# Minibinder substitutions against Cupin type-2 domain-containing protein

Target sequence: MAIEPRLIVTDREADGTSVFVTDKPAAPTTIAAFPGTFYTMWGTDDGGTTVGTEPHEPKTFPFFPGPGGTRVLFLRFAPHSSEPEPTGDPDATAAEGAEKLPGLLDVFEADNPGMHTTDSIDYGVCLEGELHLELDDGKEVKLTPGALVVQQGTRHAWHNKSDKPALMCYVLIGASREG

Starting minibinder sequence: GNYGGYTPEEFHQSTVVAMHQVKKYLNSDSSDKEKLRKAKKKLRKIIYKVKPDSPELRKEFLKLLNSRN

Modelled complex:
């Protein structure tokens, strides 16, 4: 049975009573530039966050956080074997990606498809299917459900070499880069 | 097809990302000519590596390479 991403958010009433303020399916986003489905679910502003009497608005864009900010998302990777032949205009495809998922295309290497580096600590958990993580020099590891990856701002790419969708949950924590 | 060793999907992604990066720097408030030069260098590398079959796409890339110096 496929996992359906769901967002539940809590808050407090004026008297301090805890409540649920959101309980909904996560909204899917697709772009022609990427074979899969994004569920951008929550995030916090750069510089750190507080909890108190005022609700926070979710910060989901730009896609990658600056130092001290966070993002949390699900990403369902389509199998490589199910990718359609590319038929779209590259200019329109880039514009769609910039509109729907601002910041995402900024980080990819044009001359090494899929490879990207971000100034962040990323926690990634495989929830469904299987996915390969590629690092430099062709080093790879296969992730299966229950695998947790910690990316320490390292150059990488993701590959779904299977014949089934893979589902990942990512928590991105913006960092300052030294060196 | 053969796109300089890329699959068609890889060539498409490379083209999309290259287009995005050059347009980002052309549209920025920044006068940082070094960032624009680096982005144009990446786009030129893609053109040479994959030898696109589309004259229209090649023309669009050359237009971007020649804008703003």

All structures and effects on binding were computed rather than measured, and reflect how a structure prediction model judged the interface.

## The binding face of helix 1

Trial 1 made T15M in the starting design, and the predicted interaction with the target was weakened. T15, in binder helix 1, had rested against target P90, whereas the methionine variant could not be placed on the target with confidence. The contacts did not explain why. The starting design remained the parent sequence.

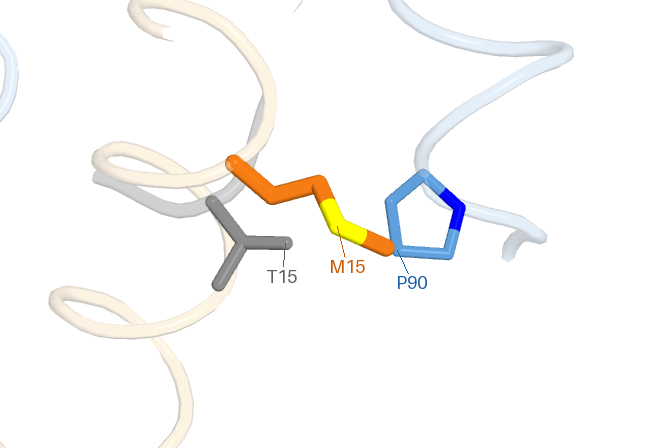
T15M overlaid on the parent's pose beside target P90, with the old side chain in gray, the new one in orange and target residues in blue. Each close-up shows one of several predicted models, with close polar atoms joined by dashes; the discussion ignores those that don't recur across predictions.

In trial 2, Q13D/V17I/K23L weakened modelled binding and was dropped. In the parent sequence, binder Q13 lay against target P113, V17 against target F108 and A110, and K23 formed a salt bridge with target D91. The variant had no reliable binding position. Leucine cannot form that salt bridge, aspartate adds a negative charge near an acidic surface, and isoleucine needs more room than valine. Any of these might have contributed.

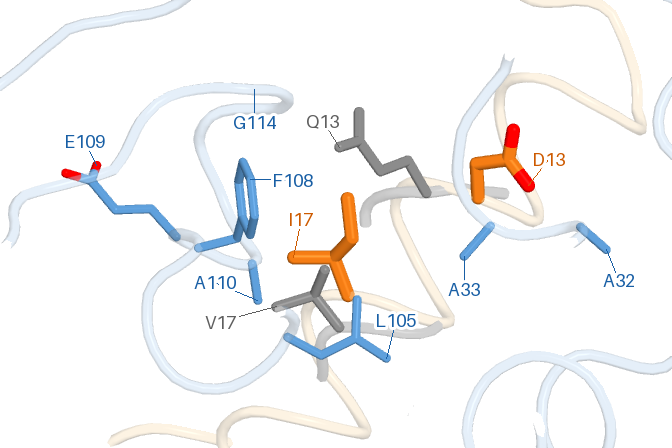
V17I and Q13D overlaid on the parent's pose, with target A33, L105, F108, A110 and G114.

Trial 3 introduced H20M/Q21F/K23Y, and the prediction suggested poorer binding. All three original binder residues made polar contacts: H20 hydrogen-bonded to target D106 while leaning on L105, Q21 hydrogen-bonded to the target backbone at F108, and K23 paired with target D91. Replacing them together may have cost too much, but the variant's placement was too uncertain to show what it did instead. The parent sequence was kept.

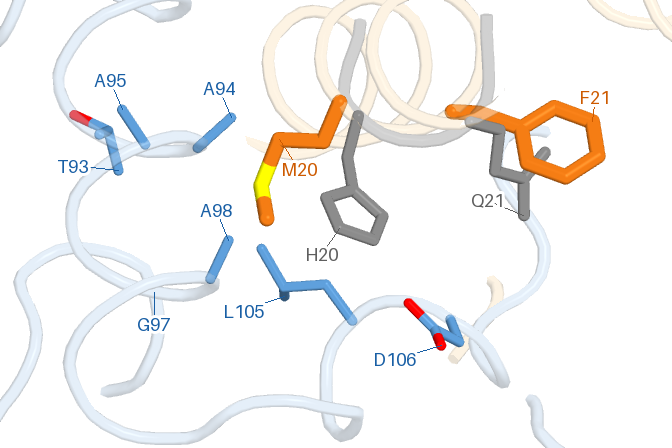
Q21F and H20M overlaid on the parent's pose, with target A94, A98, L105 and D106.

## The N-terminal end of helix 1

The E9Q variant of trial 4 was predicted to be a stronger binder than the parent sequence. Binder E9 had touched target P86 while sitting close to the similarly charged E83. The neutral Q9 lay against both and hydrogen-bonded to the target backbone at P84, so relief of charge repulsion was a plausible cause. Elsewhere, binder Q21 gained hydrogen bonds to the backbone of target L105 and D106, binder Q13 eased away from target P113, and binder E60 came near the like charge of target D89. E9Q was carried forward.

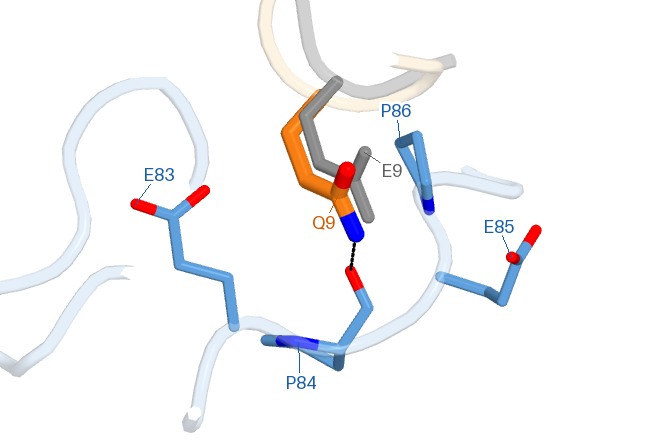
E9Q with target E83, P84, E85 and P86.

With Q13N, in trial 5, the target was expected to be held more weakly. Binder Q13 only grazed target A33, P113 and G114, and the shorter asparagine grazed A33 alone. Binder Q9 also lost its hydrogen bond to target P84 and its contact with P86. Position 13 may need a side chain that reaches and covers more of the target's loops. The substitution was not kept.

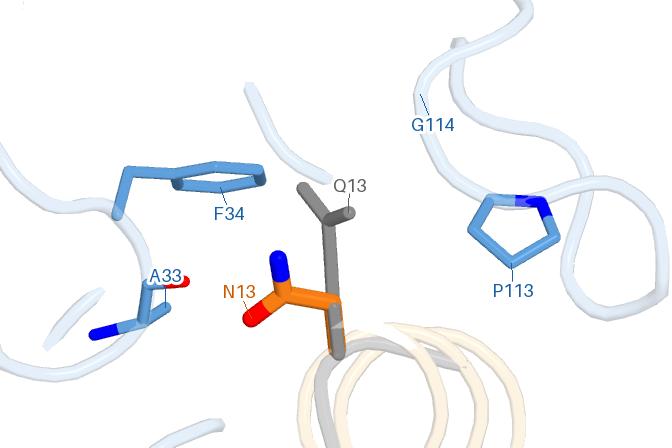
Q13N with target A33, F34, P113 and G114.

## Around the target loop from F108 to G114

Trial 6 placed A18L on the binder, and predicted affinity increased greatly relative to the parent sequence. The alanine, midway along helix 1, had scarcely reached target A110, whereas leucine settled against it. Binder M19 gained contact with target A94, and K49 and V50 of binder helix 2 came against target D111. In exchange, binder H12 left target P90, and binder Q21 lost its hydrogen bonds to target L105 and D106. The larger nonpolar side chain probably filled a gap beside A110 and helped seat both helices on the loop. A18L joined E9Q in the parent sequence.

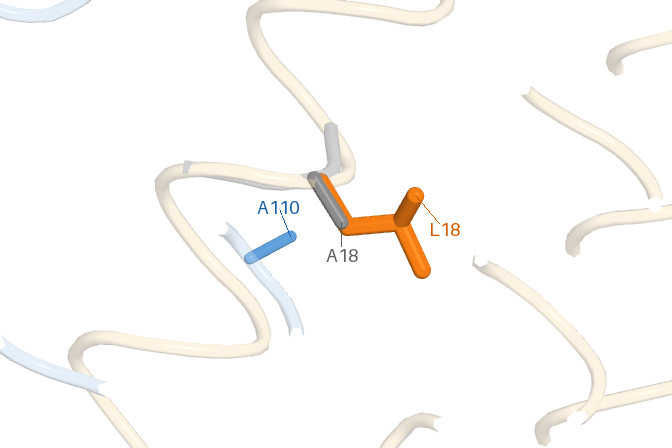
A18L with target A110.

In the Q13M/S28D/K51F variant of trial 7, the modelled interaction was strengthened. In the current parent sequence, binder Q13 touched target F34 and hydrogen-bonded to the backbone of G114. Methionine instead lay across target F108, P113 and G114, a surface suited to a flexible nonpolar chain. Binder positions 28, in a loop, and 51, in helix 2, had no lasting contact with the target before or after. Only M13 visibly changed the interface, but its effect was not isolated. All three substitutions were carried forward.

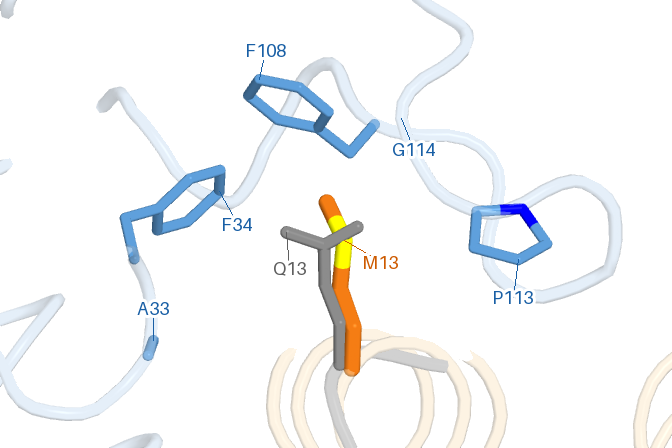
Q13M with target A33, F34, F108, P113 and G114.

For Q21N/P52K, in trial 8, the computation suggested better binding. Binder Q21 gave up its hydrogen bond to the target backbone at F108, and N21 only brushed target L105, F108 and A110. Position 52, in a binder loop, made no steady contact as proline or lysine. Binder K23 gained closer contact with target D91, but the contacts gave no clear explanation, and neither substitution could be credited alone. Both entered the parent sequence.

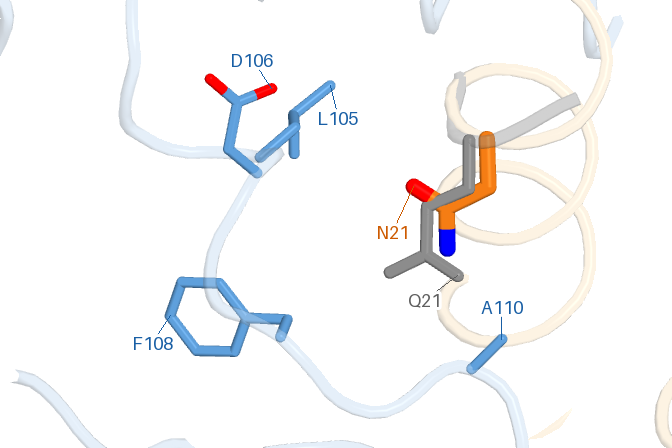
Q21N with target L105, D106, F108 and A110.

The L18K variant of trial 9 was predicted to be a far weaker binder than the parent sequence. Binder L18 had sat against target A110, and with lysine there the model found no dependable arrangement of the complex. Burying a charge against an alanine methyl group would be costly, so the result fitted the inference from A18L that this position needs nonpolar bulk. L18 was retained.

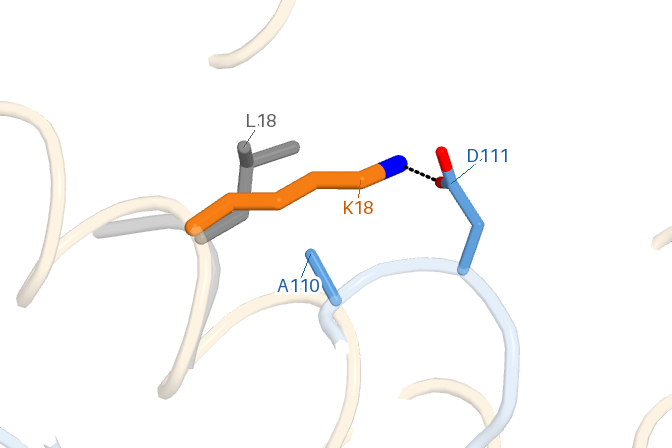
L18K with target A110 and D111.

Had E10D/V17E/L18G from trial 10 been adopted, the target would have been held far more weakly, according to the prediction. In the parent sequence, binder E10 touched target P113, V17 met target F108 and A110, and L18 also covered A110. The variant could not be positioned reliably. A charge at 17 and the loss of the side chain at 18 probably dismantled the nonpolar patch facing the loop, although neither effect could be separated from the shortening at 10.

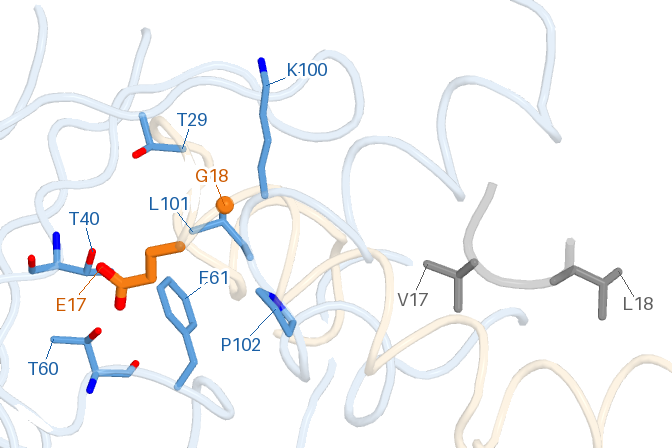
V17E and L18G overlaid on the parent's pose, with target T29, T40, T60, F61, K100, L101 and P102.

In the S14A variant of trial 11, the predicted interaction was essentially preserved. The hydroxyl of binder S14 had hydrogen-bonded to the target backbone at A110, while alanine made only glancing contact with target A110 and P113. The bond apparently contributed little overall, as can happen when a polar group must give up water to form it. The parent sequence kept S14.

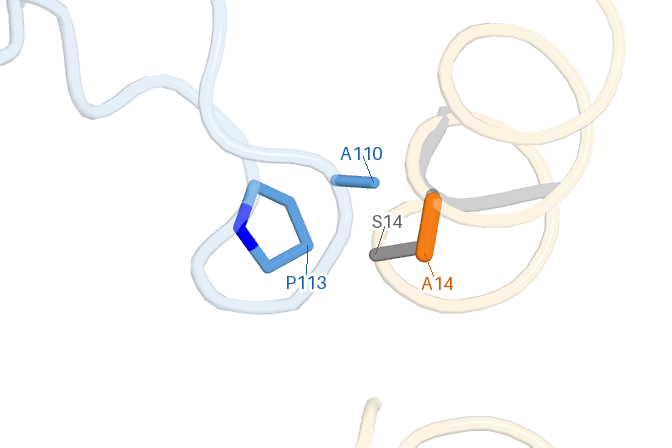
S14A with target A110 and P113.

## The target helices and neighbouring loops

In trial 12, H20F left computed binding about unchanged and was not adopted. Binder H20 touched target L105 and hydrogen-bonded to D106, and phenylalanine lay against both without the hydrogen bond. Binder M19 lost its contact with target A94, and binder K23 its close fit against target D91. The larger ring may have made up for these losses by covering more surface.

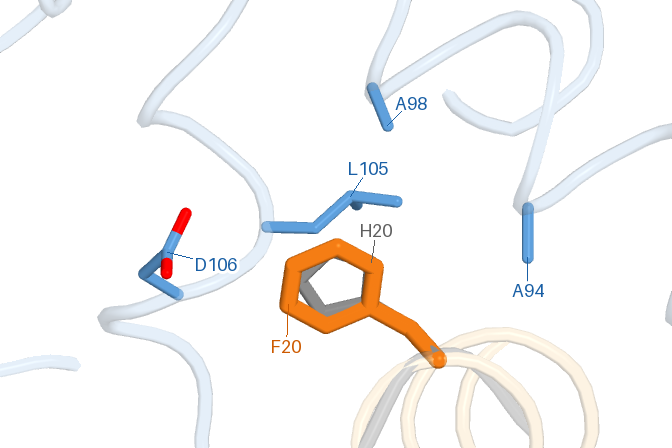
H20F with target A94, A98, L105 and D106.

Modelling M13L in trial 13 suggested much the same binding. By this point binder M13 touched target F34 as well as F108, P113 and G114. Leucine kept only F34 and P113, which implied that a sizeable nonpolar side chain between those residues was enough, even without methionine's reach. M13 stayed in the parent sequence.

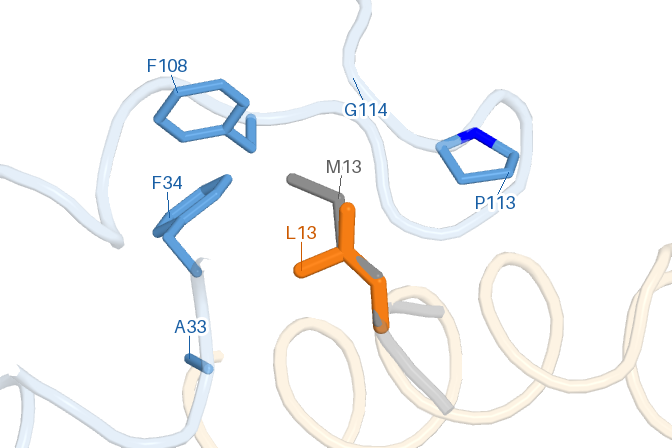
M13L with target A33, F34, F108, P113 and G114.

The M19K variant of trial 14 was about level with the parent sequence in predicted binding. Binder M19 lay along target P90, D91 and A94, and lysine kept D91 and A94, though without forming a salt bridge. Binder M13 drew back from target G114, and binder K23 fitted less closely against D91. Lysine was tolerated here, unlike at 18, perhaps because its hydrocarbon stem could stand in for methionine while its charge stayed in water. It was not carried forward.

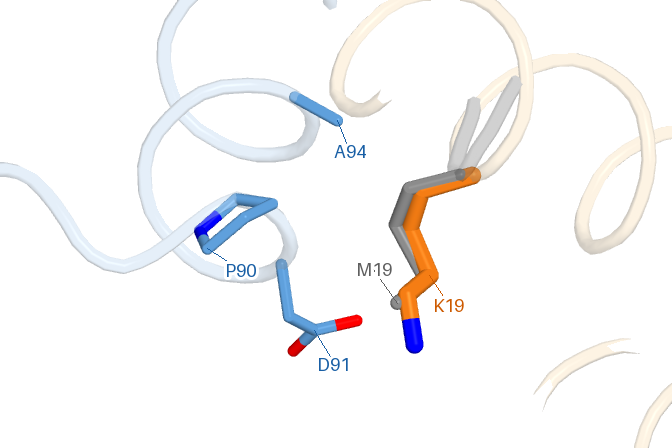
M19K with target P90, D91 and A94.

With Q9G, in trial 15, the target was expected to be held about equally tightly. Binder Q9 now only skimmed target E83 and P84, and glycine kept just a faint contact with E83. Since the side chain was dispensable at this stage, the earlier benefit of E9Q may have come mainly from removing the negative charge. Q9 was retained.

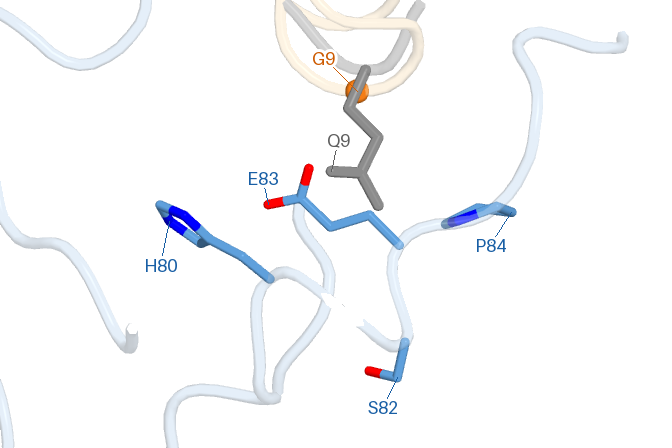
Q9G with target H80, S82, E83 and P84.

Trial 16 put T15M on the binder again, and this time predicted affinity roughly matched that of the parent sequence. Threonine and methionine both rested on target P90, while binder K23 lost its snug contact with target D91. The same substitution had been unfavourable in the starting design, so the intervening changes may have anchored the binder well enough to accommodate it. It was not adopted.

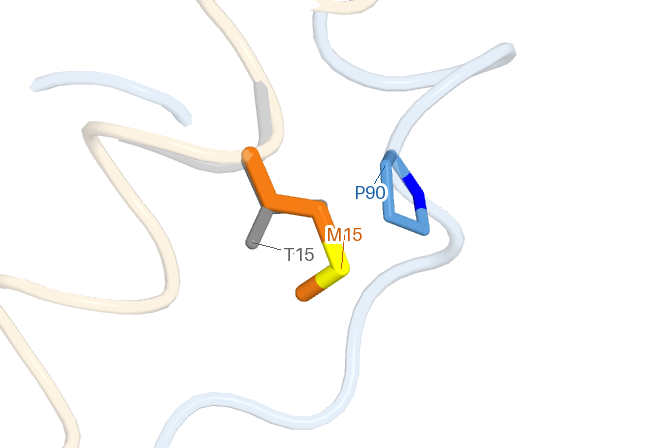
T15M with target P90.

In the H20R/K49R variant of trial 17, the modelled interaction was weakened. Binder R20 exchanged histidine's contact with target L105 for one with A98, and its hydrogen bond to D106 for a salt bridge. In binder helix 2, R49 kept lysine's contact and salt bridge with target D111. Binder K23 loosened against target D91, but that had also happened in neutral trials. Losing a ring against L105 might have mattered, since both histidine and phenylalanine supplied one, although K49R could not be ruled out. Neither substitution was kept.

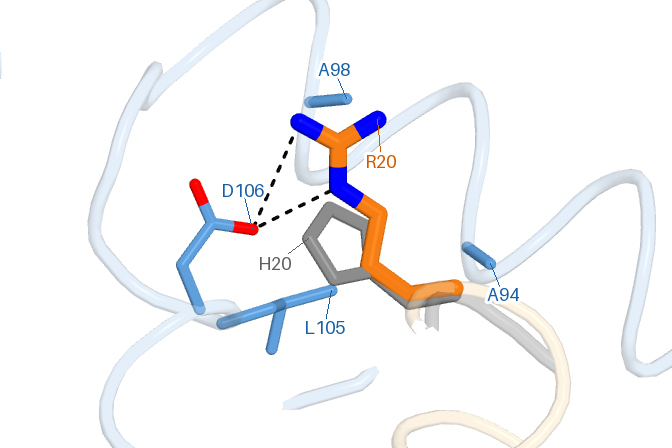
H20R with target A94, A98, L105 and D106.

In trial 18, T15A left predicted binding essentially unchanged. Alanine still reached target P90. Binder Q9 regained its hydrogen bond to the target backbone at P84, and binder K23 sat less closely against target D91. With threonine, methionine and alanine all comparable in this background, contact with P90 seemed to demand no particular side-chain size. The parent sequence kept T15.

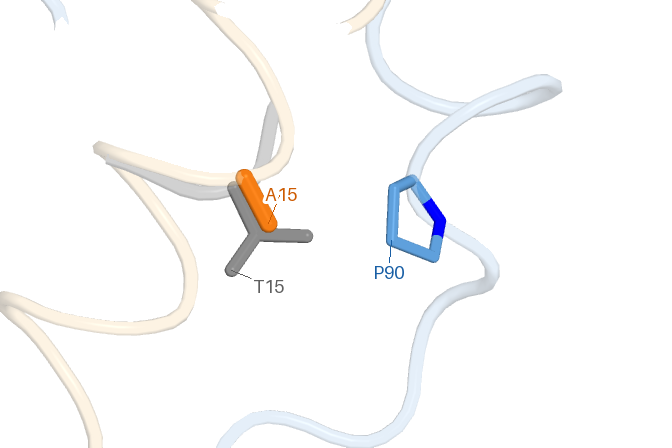
T15A with target P90.

## The interface as a whole

The best design was the one from trial 8, carrying E9Q/Q13M/A18L/Q21N/S28D/K51F/P52K. Its interface was modelled with confidence, and it was predicted to bind far better than the starting design.

Final minibinder sequence: GNYGGYTPQEFHMSTVVLMHNVKKYLNDDSSDKEKLRKAKKKLRKIIYKVFKDSPELRKEFLKLLNSRN

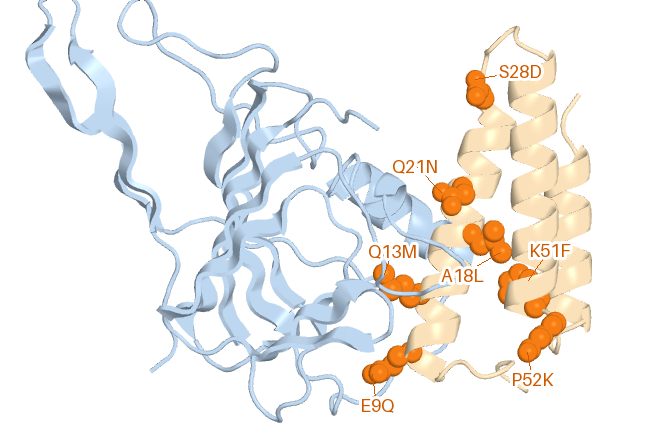
The final complex, with the target in pale blue, the binder in pale orange and the side chains that differ from the start as orange spheres.

Above all, the predictions favoured a nonpolar patch on binder helix 1 facing the target loop from F108 to G114. Leucine at binder position 18, against target A110, gave the clearest gain. Beside it, V17 covered target F108 and A110, and methionine or leucine at 13 met target F34 and P113. Binder Y6 and E10 also lay against P113, while I46, K49 and V50 of helix 2 gathered around target D111, though none of these was varied alone.

Around that patch, the favoured design paired binder K23, K24 and K49 with target D91, D106 and D111, respectively. A ring at binder position 20, either histidine or phenylalanine, suited target L105. Once this interface was in place, the binder tolerated single changes to glycine at 9, alanine at 14, alanine or methionine at 15, and lysine at 19.

The predictions argued against lysine at binder position 18, asparagine at 13, and glutamate at 9 near target E83. They also disfavoured combinations that stripped the nonpolar side chains from 17 and 18, replaced K23 along with other interface residues, or put arginine at both 20 and 49.